# Designing a minibinder against a GIY-YIG domain-containing protein

The target is a bacterial GIY-YIG domain-containing protein.

Target sequence: MSWKLYIIETKAGKLYTGITTNLTRRLQEHKNKKKGARFFYFSEPQSVVYVEDHISRSSASKREYEIKKMSRTEKMMLIKK

Starting binder: MLEREIDRLAGLLIKAERIGKNDPKSSNMVDKLFQELFDIVNDPDDSDEEKVRKLRRLRRKARRVLPIVLRRAAQ

The two are predicted to dock like this:
């Protein structure tokens, strides 16, 4: 089972970091409007801007933690690589 | 109940973002709170009750961050 670390950019311009075994299904879950109108307006996914492949959840989770500590500028530098 | 807690916290973070938008340190603090909010809301394994507890803890953290953002904006 392969894990993906991803960053999505929302329509409001926020960068969200997560991990999953199925990126397509996870993106559909993020689009679920039942989570509240105001929050969804800011969290609605626009595009996947970064992906890393990981062989384990542990590896993906460690990377996720590292990326979540980054500033927006640092994340943008990572995305542009 | 869950939806109300999400909306309350989202409103607080939107306010903090607007106040701190011209200060990179404030913006980074607020962005991290948005990431935490996103994580709680989108966790497929938590019940609504668990999410509410986590949202209330996050709201307390956000209420500690907001005064810092306000002080920085006043400089």
């Amino acid at each position: 089972m392969s894990w993906k670390l991803y960053i999505i950019e929302t329509k409001a311009g926020k960068l969200y970091t997560g991990i999953t075994t199925n990126l397509t299904r996870r993106l559909q879950e993020h689009k679920n409007k039942k989570k509240g109108a105001r929050f969804f307006y800011f969290s609605e996914p626009q595009s996947v801007v970064y992906v890393e492949d990981h062989i384990s959840r542990s590896s993906a989770s460690k990377r996720e933690y590292e990326i979540k500590k980054m500033s927006r500028t640092e994340k943008m530098m990572l995305i542009k690589k | 109940m869950l939806e109300r807690e999400i909306d309350r916290l989202a409103g607080l973070l939107i306010k903090a973002e607007r106040i701190g938008k011209n200060d990179p340190k404030s913006s980074n603090m607020v962005d991290k709170l948005f990431q935490e909010l996103f994580d709680i809301v989108n966790d497929p394994d938590d019940s609504d009750e668990e999410k509410v507890r986590k949202l209330r803890r996050l709201r307390r953290k956000a209420r500690r961050v907001l005064p810092i953002v306000l002080r920085r904006a006043a400089q």

All structures and binding outcomes here are computed by a prediction model rather than measured.

## The two helices and the following loop

What do Q35T and L37F do to the starting binder, our first reference? On its second helix, Q35 touches target Y16, T17 and K68 and hydrogen bonds to the T17 backbone, while L37 meets target F39. The pair is predicted to be strongly deleterious. The model cannot place this variant confidently, and either mutation could be responsible.

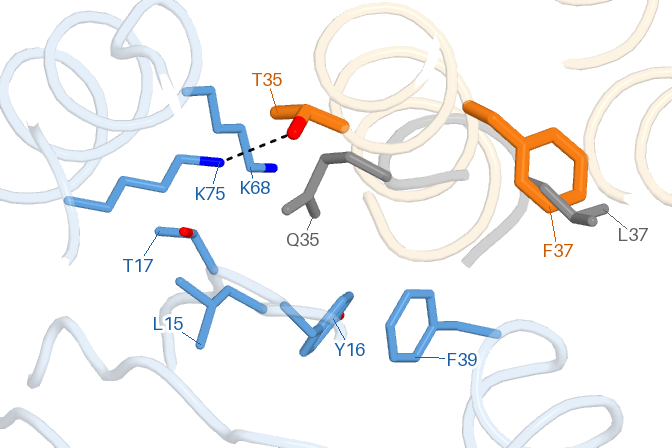
Q35T and L37F near target Y16, T17, F39 and K68, with old side chains gray, new ones orange and target residues blue. Here and below, any dashes link polar atoms that lie close in one sampled model; only those that persist from model to model count as bonds in the text.

How about A10D, where the first helix rests against target R38? The variant is far less likely to bind, by the model. No reliable pose emerges, so although aspartate can pair with arginine, this spot may not accommodate a charge.

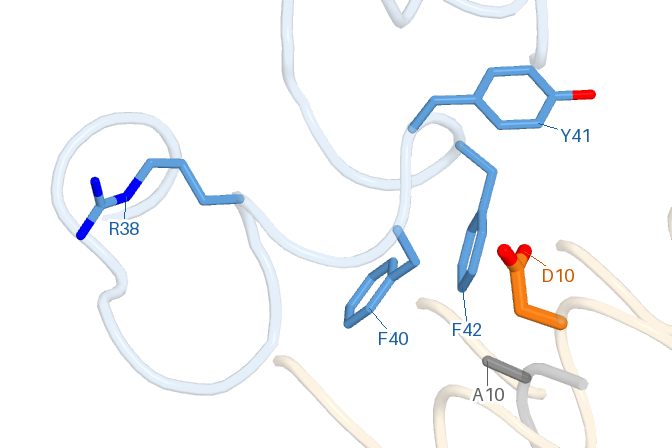
A10D beside target R38, Y41 and F42.

Can Q35R replace the glutamine that bonds to the target's T17 backbone? It is predicted to weaken binding greatly. The pose is uncertain, but a longer, positive side chain plausibly fits poorly near target K68 and K75.

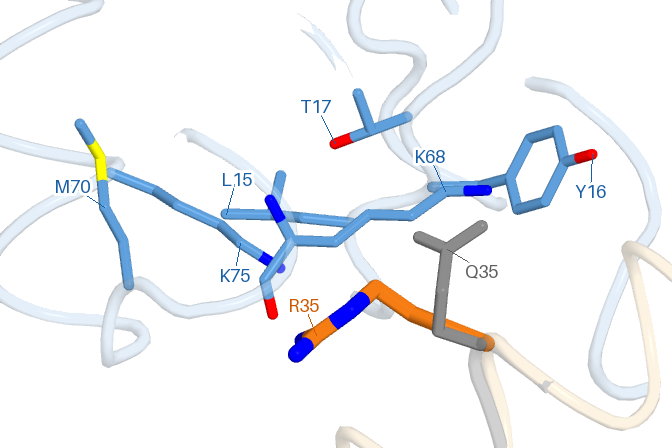
Q35R laid onto the reference pose, near target T17, K68 and K75.

What about F38W with P44L? Binder F38 sits among target I8, Y16, H30 and S43, while P44, in the loop, only grazes target R26. The pair is predicted to be beneficial and becomes the reference. W38 exchanges target S43 for Y6 and F39, and L44 lies against target R26 and E29. Both larger side chains may bury more surface, so neither gets sole credit.

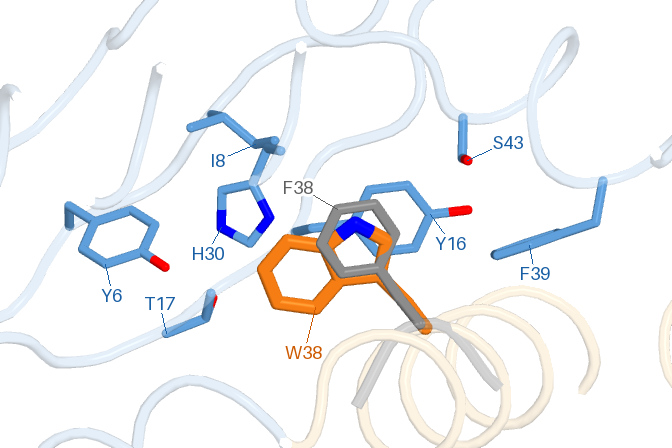
F38W among target Y6, I8, Y16, H30 and F39.

How does this reference take I14E and Q35T? Binder I14 leans on target R38, and Q35 still bonds to the target's T17 backbone. Predicted binding falls sharply, with no dependable pose. Threonine may be too short to make that bond, though the glutamate could also be at fault.

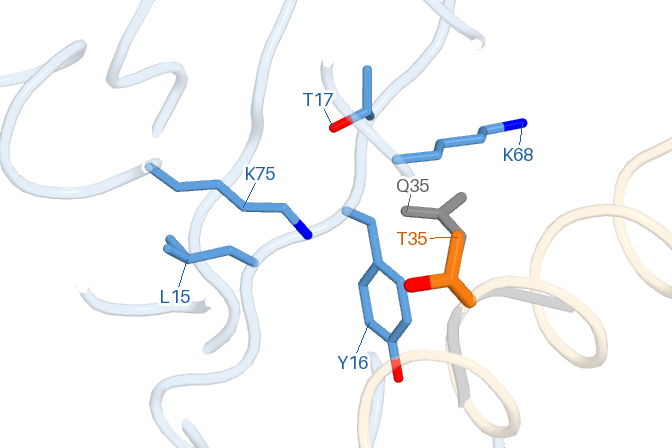
Q35T laid onto the reference pose, near target Y16, T17 and K68.

What follows from E17R and L37K, which alter a salt bridge to target K14 and a contact with target F39? The model finds binding much less likely and settles on no clear arrangement. Repulsion from target K14 and a charge against the aromatic ring are both possible causes.

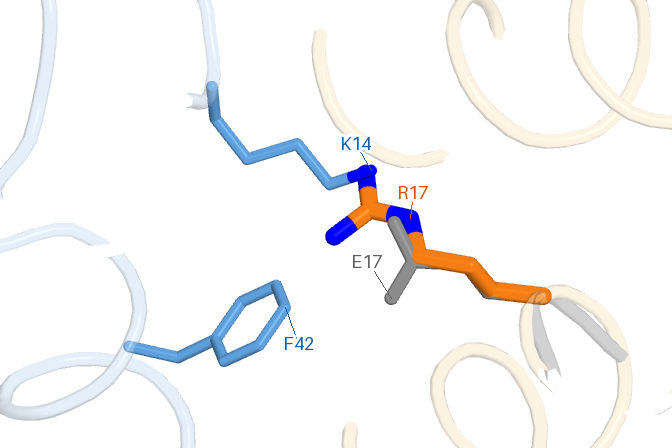
E17R laid onto the reference pose, beside target K14 and F42.

## Around the target's H30, F39 and F42

What does N42F do at the end of the second helix? Binder N42 hydrogen bonds to target H30 and, through its backbone, to target R26. The mutation is predicted to strengthen binding and is carried forward. The backbone bond survives, and the ring meets target E29, H30, K35 and F39. That broader packing probably outweighs the lost side-chain bond.

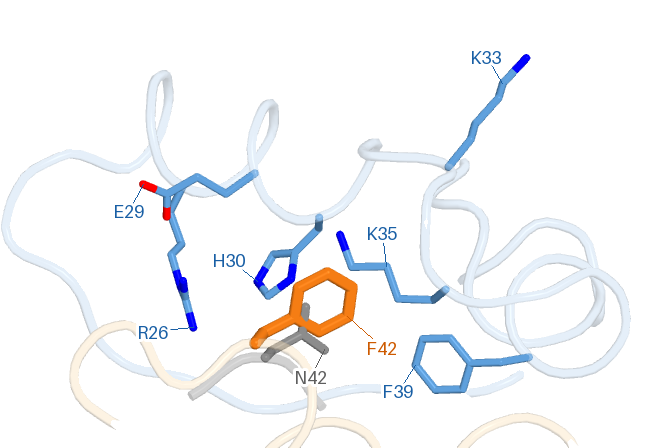
N42F among target R26, E29, H30, K35 and F39.

And I14Y with K32I? Binder I14 contacts target R38 and F42, while K32 lies against target K69. The pair is predicted to be roughly neutral, so the reference stays. Y14 retains target F42 and I32 merely brushes target K68, suggesting that the lost contacts are dispensable or that the effects cancel.

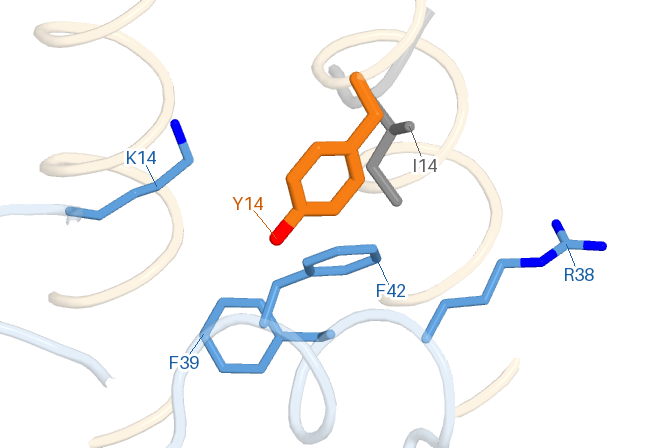
I14Y beside target R38, F39 and F42.

What happens when F34Q and L37Q make two hydrophobic positions polar? Binder F34 touches target K14, and L37 touches target F39. By the model, the variant is more likely to bind, and it becomes the reference. Q34 hydrogen bonds to target K14 and meets target F42, while Q37 keeps the contact with target F39. Elsewhere, binder A10 reaches target F42, I14 reaches target Y41 and Q35 bonds to target K75, though binder N28 loses its contacts. Glutamine may suit this mix of charged and aromatic neighbours, but the two mutations cannot be separated here.

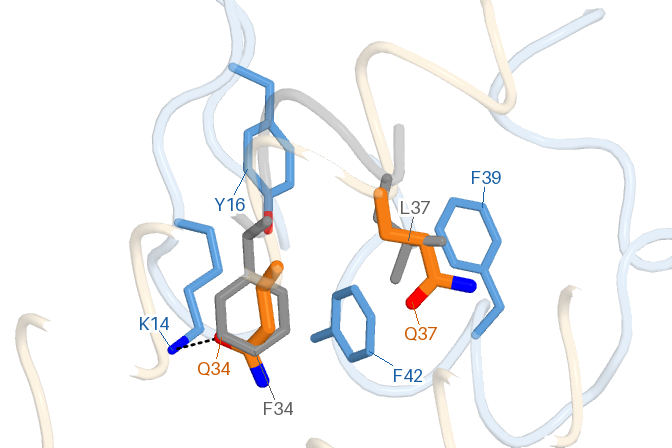
F34Q and L37Q near target K14, Y16, F39 and F42.

How do A10M and D39Q fare? Binder A10 now nestles among target R38, F39 and F42, and D39 forms a salt bridge with target K68. The pair is predicted to be highly deleterious, leaving no trustworthy pose. Methionine may crowd the alanine's niche, while glutamine gives up a charge pair.

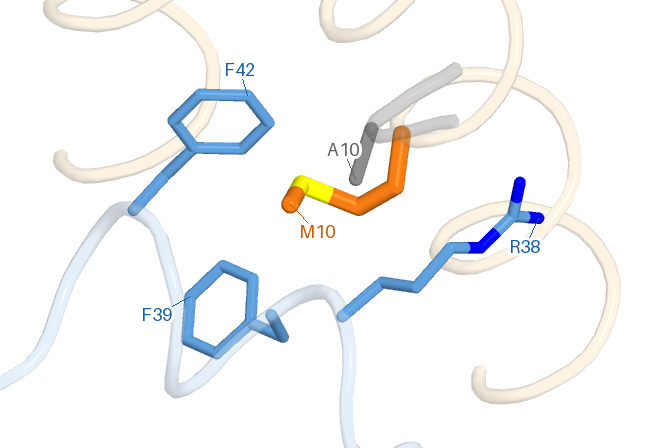
A10M among target R38, F39 and F42.

What if D31Y accompanies the reversion F42N? Binder D31 pairs with target K14, and the binder's F42 ring rests on target H30 and F39. Binding is predicted to weaken greatly. Y31 hydrogen bonds to target K75 and the L15 backbone, and N42 to target H30. These bonds apparently cannot repay the lost salt bridge, ring packing and bond from binder Q34 to target K14.

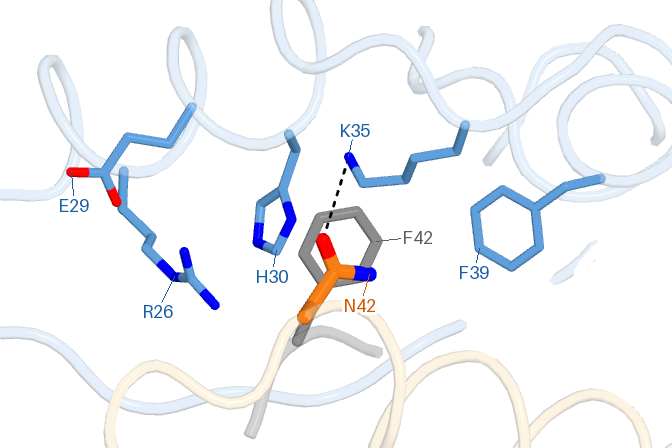
F42N near target R26, H30 and F39.

What about Q34L with F42Y, changing the binder's hydrogen bond to target K14 and its ring against target H30 and F39? This variant is much less likely to bind, by the model. Y42 keeps those neighbours and adds target E29, whereas L34 touches target K14 without bonding. The missing bond is a plausible cause, although the added hydroxyl could also cost something.

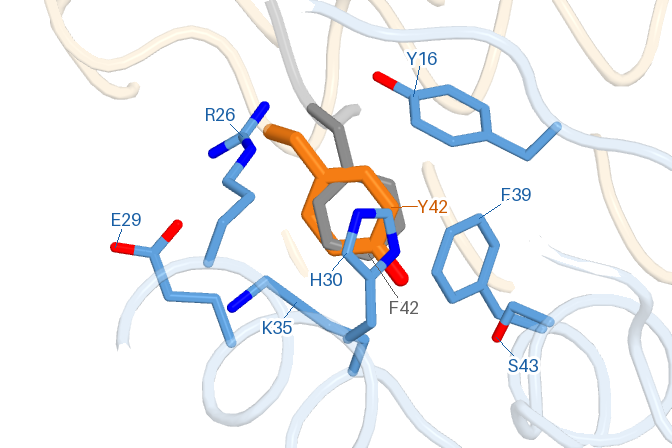
F42Y among target R26, E29, H30 and F39.

Can leucine, in F42L, stand in for the binder's ring against target H30 and F39? The swap is predicted to be strongly deleterious. L42 keeps target H30 and the backbone bond to target R26 but no longer reaches target F39. Hydrophobic character alone seems insufficient without the ring's reach and flat face.

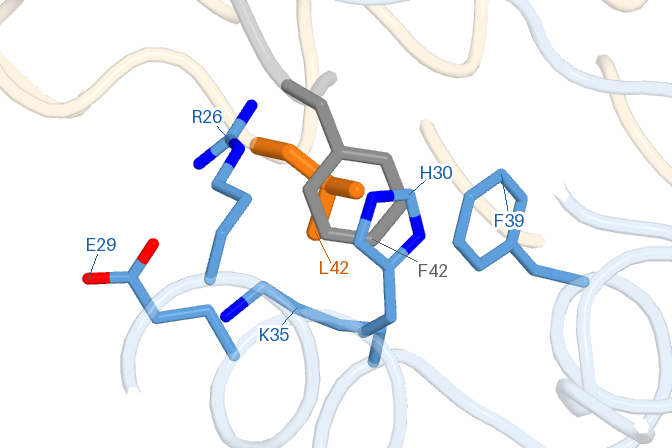
F42L near target R26, H30 and F39.

## Along the target's R38, K14 and nearby aromatics

What does I14F do where the binder's isoleucine touches target R38, Y41 and F42? It is predicted to weaken binding. F14 finds no stable contact, and binder D7 and A10 lose their interactions with target R38. The ring may nudge the first helix aside, though tyrosine was tolerated alongside K32I in an earlier reference, so context may matter.

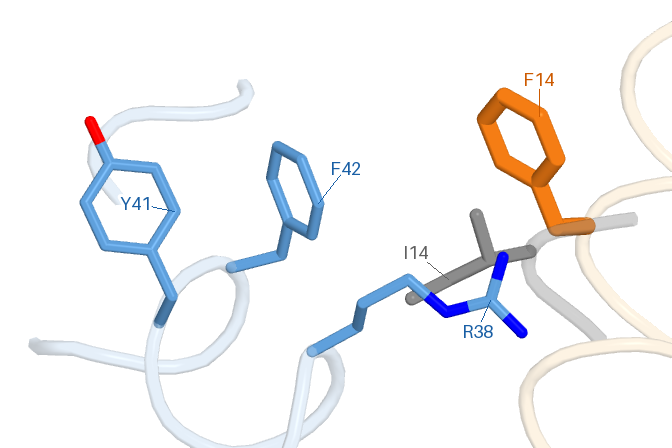
I14F beside target R38, Y41 and F42.

How does Q34M compare with the glutamine that bonds to target K14 and touches target F42? The model makes binding far less likely. M34 contacts both residues and adds target Y16, but the hydrogen bond is gone. Since the side chains are similar in size, this single mutation points to the value of the amide.

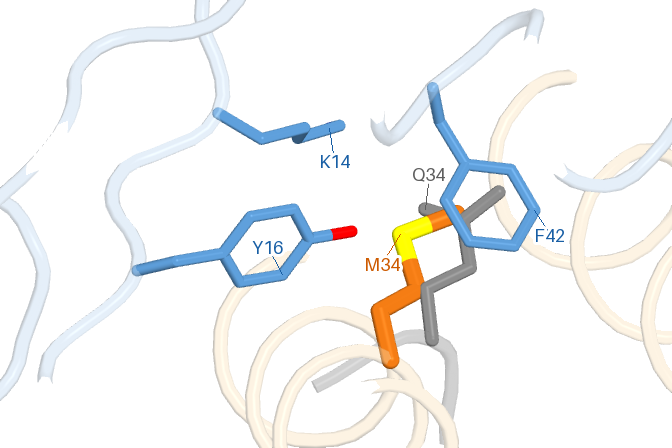
Q34M near target K14, Y16 and F42.

What comes of combining A10D and L44Y? Binder A10 faces target R38, F39 and F42, while L44 now rests on target W3 and I19. The predicted effect is severely deleterious. D10 retains only target F39, and Y44 just skims target E29. This fits the earlier result for A10D, although lost loop packing may contribute.

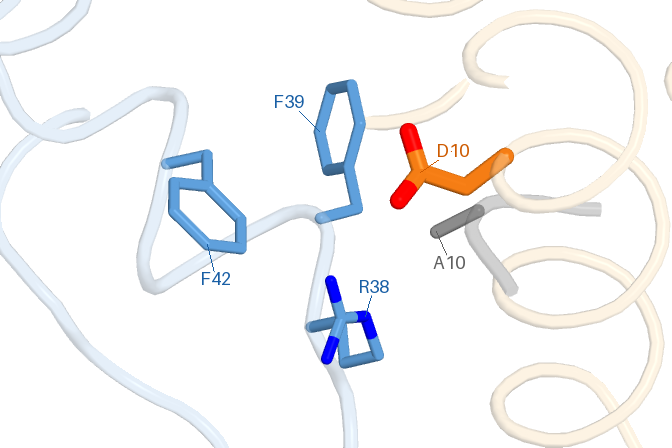
A10D among target R38, F39 and F42.

What does F42N do alone, removing the binder's ring from target H30 and F39? It is predicted to be deleterious. N42 loses target F39 but hydrogen bonds to target H30, which may explain why it costs less than leucine. The drop is also smaller than with D31Y included, suggesting that D31Y carries its own penalty.

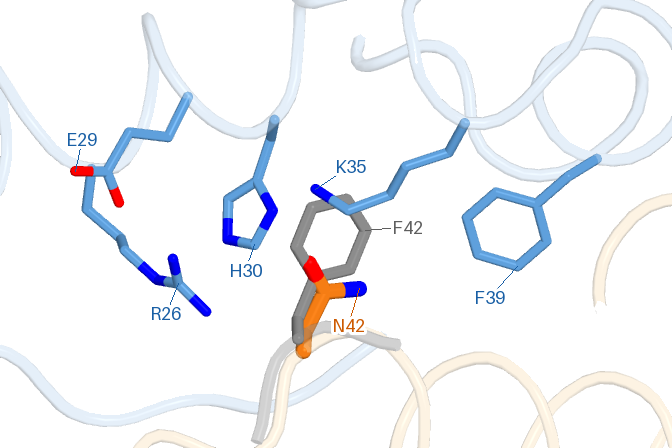
F42N beside target R26, H30 and F39.

How about two branched side chains, Q37I and F42V? Both old residues touch target F39, and binder F42 also engages target H30 and R26. Modelled binding is much weaker. I37 still meets target F39, but V42 keeps only target H30, losing even the backbone bond. Valine's short reach could explain this, leaving the isoleucine's share unknown.

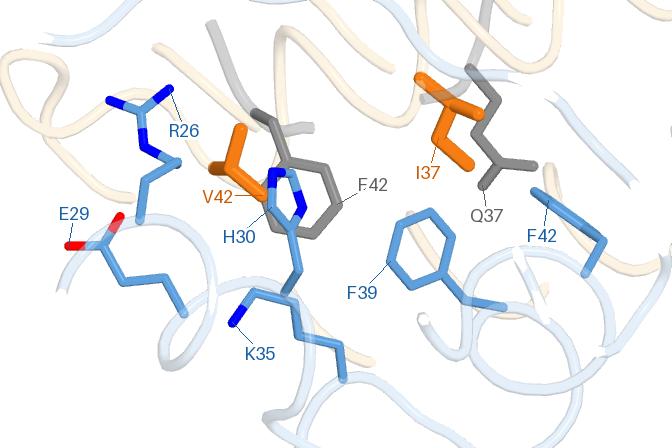
F42V and Q37I near target R26, H30, F39 and F42.

What does Q37F make of the glutamine's contact with target F39? It is predicted to weaken binding sharply. F37 touches target F39 and F42, but binder Q34 loses target F42, and binder Q35 loses target Y16 and K75. The ring seems to gain its contacts by disturbing its neighbours.

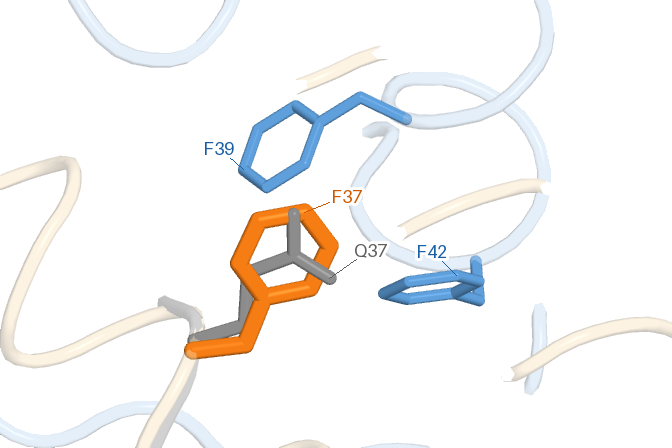
Q37F beside target F39 and F42.

## The whole interface

The best design carries F34Q, L37Q, F38W, N42F and P44L. By the model, it is far more likely to bind than the start, and its interface is confidently predicted.

Final binder: MLEREIDRLAGLLIKAERIGKNDPKSSNMVDKLQQEQWDIVFDLDDSDEEKVRKLRRLRRKARRVLPIVLRRAAQ

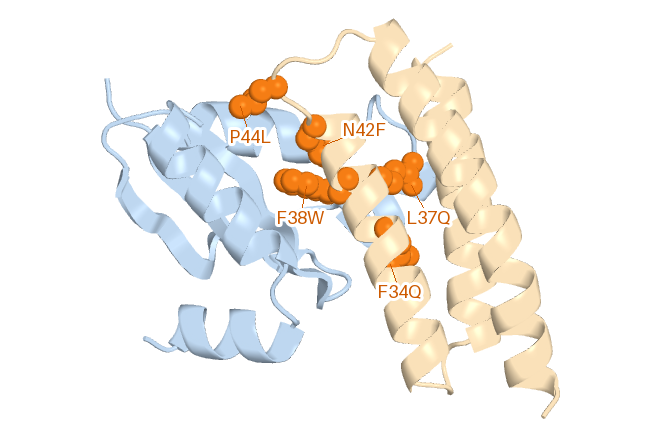
The final complex, with the target pale blue, the binder pale orange and side chains that differ from the start as orange spheres.

The predictions favor aromatic anchors on the binder's second helix: tryptophan at 38 against target I8, Y16, T17 and H30, and phenylalanine at 42 spanning target H30 and F39. The evidence is firmest at 42, since W38 arrived together with the loop's L44, which covers target W3 and I19.

Nearby, they favor glutamine at binder positions 34, 35 and 37, with Q34 bonding to target K14. Binder acids complement the target's positive charges: D7 pairs with R38, E17 and D31 with K14, and D39 with K68, though none was mutated alone. On the first helix, a small A10 and a branched I14 suit the patch around target R38 and F42.

The changes to avoid in the binder, by these predictions, are aspartate at 10, arginine at 35, a nonpolar replacement for Q34, phenylalanine at 14 or 37, and a smaller side chain at 42.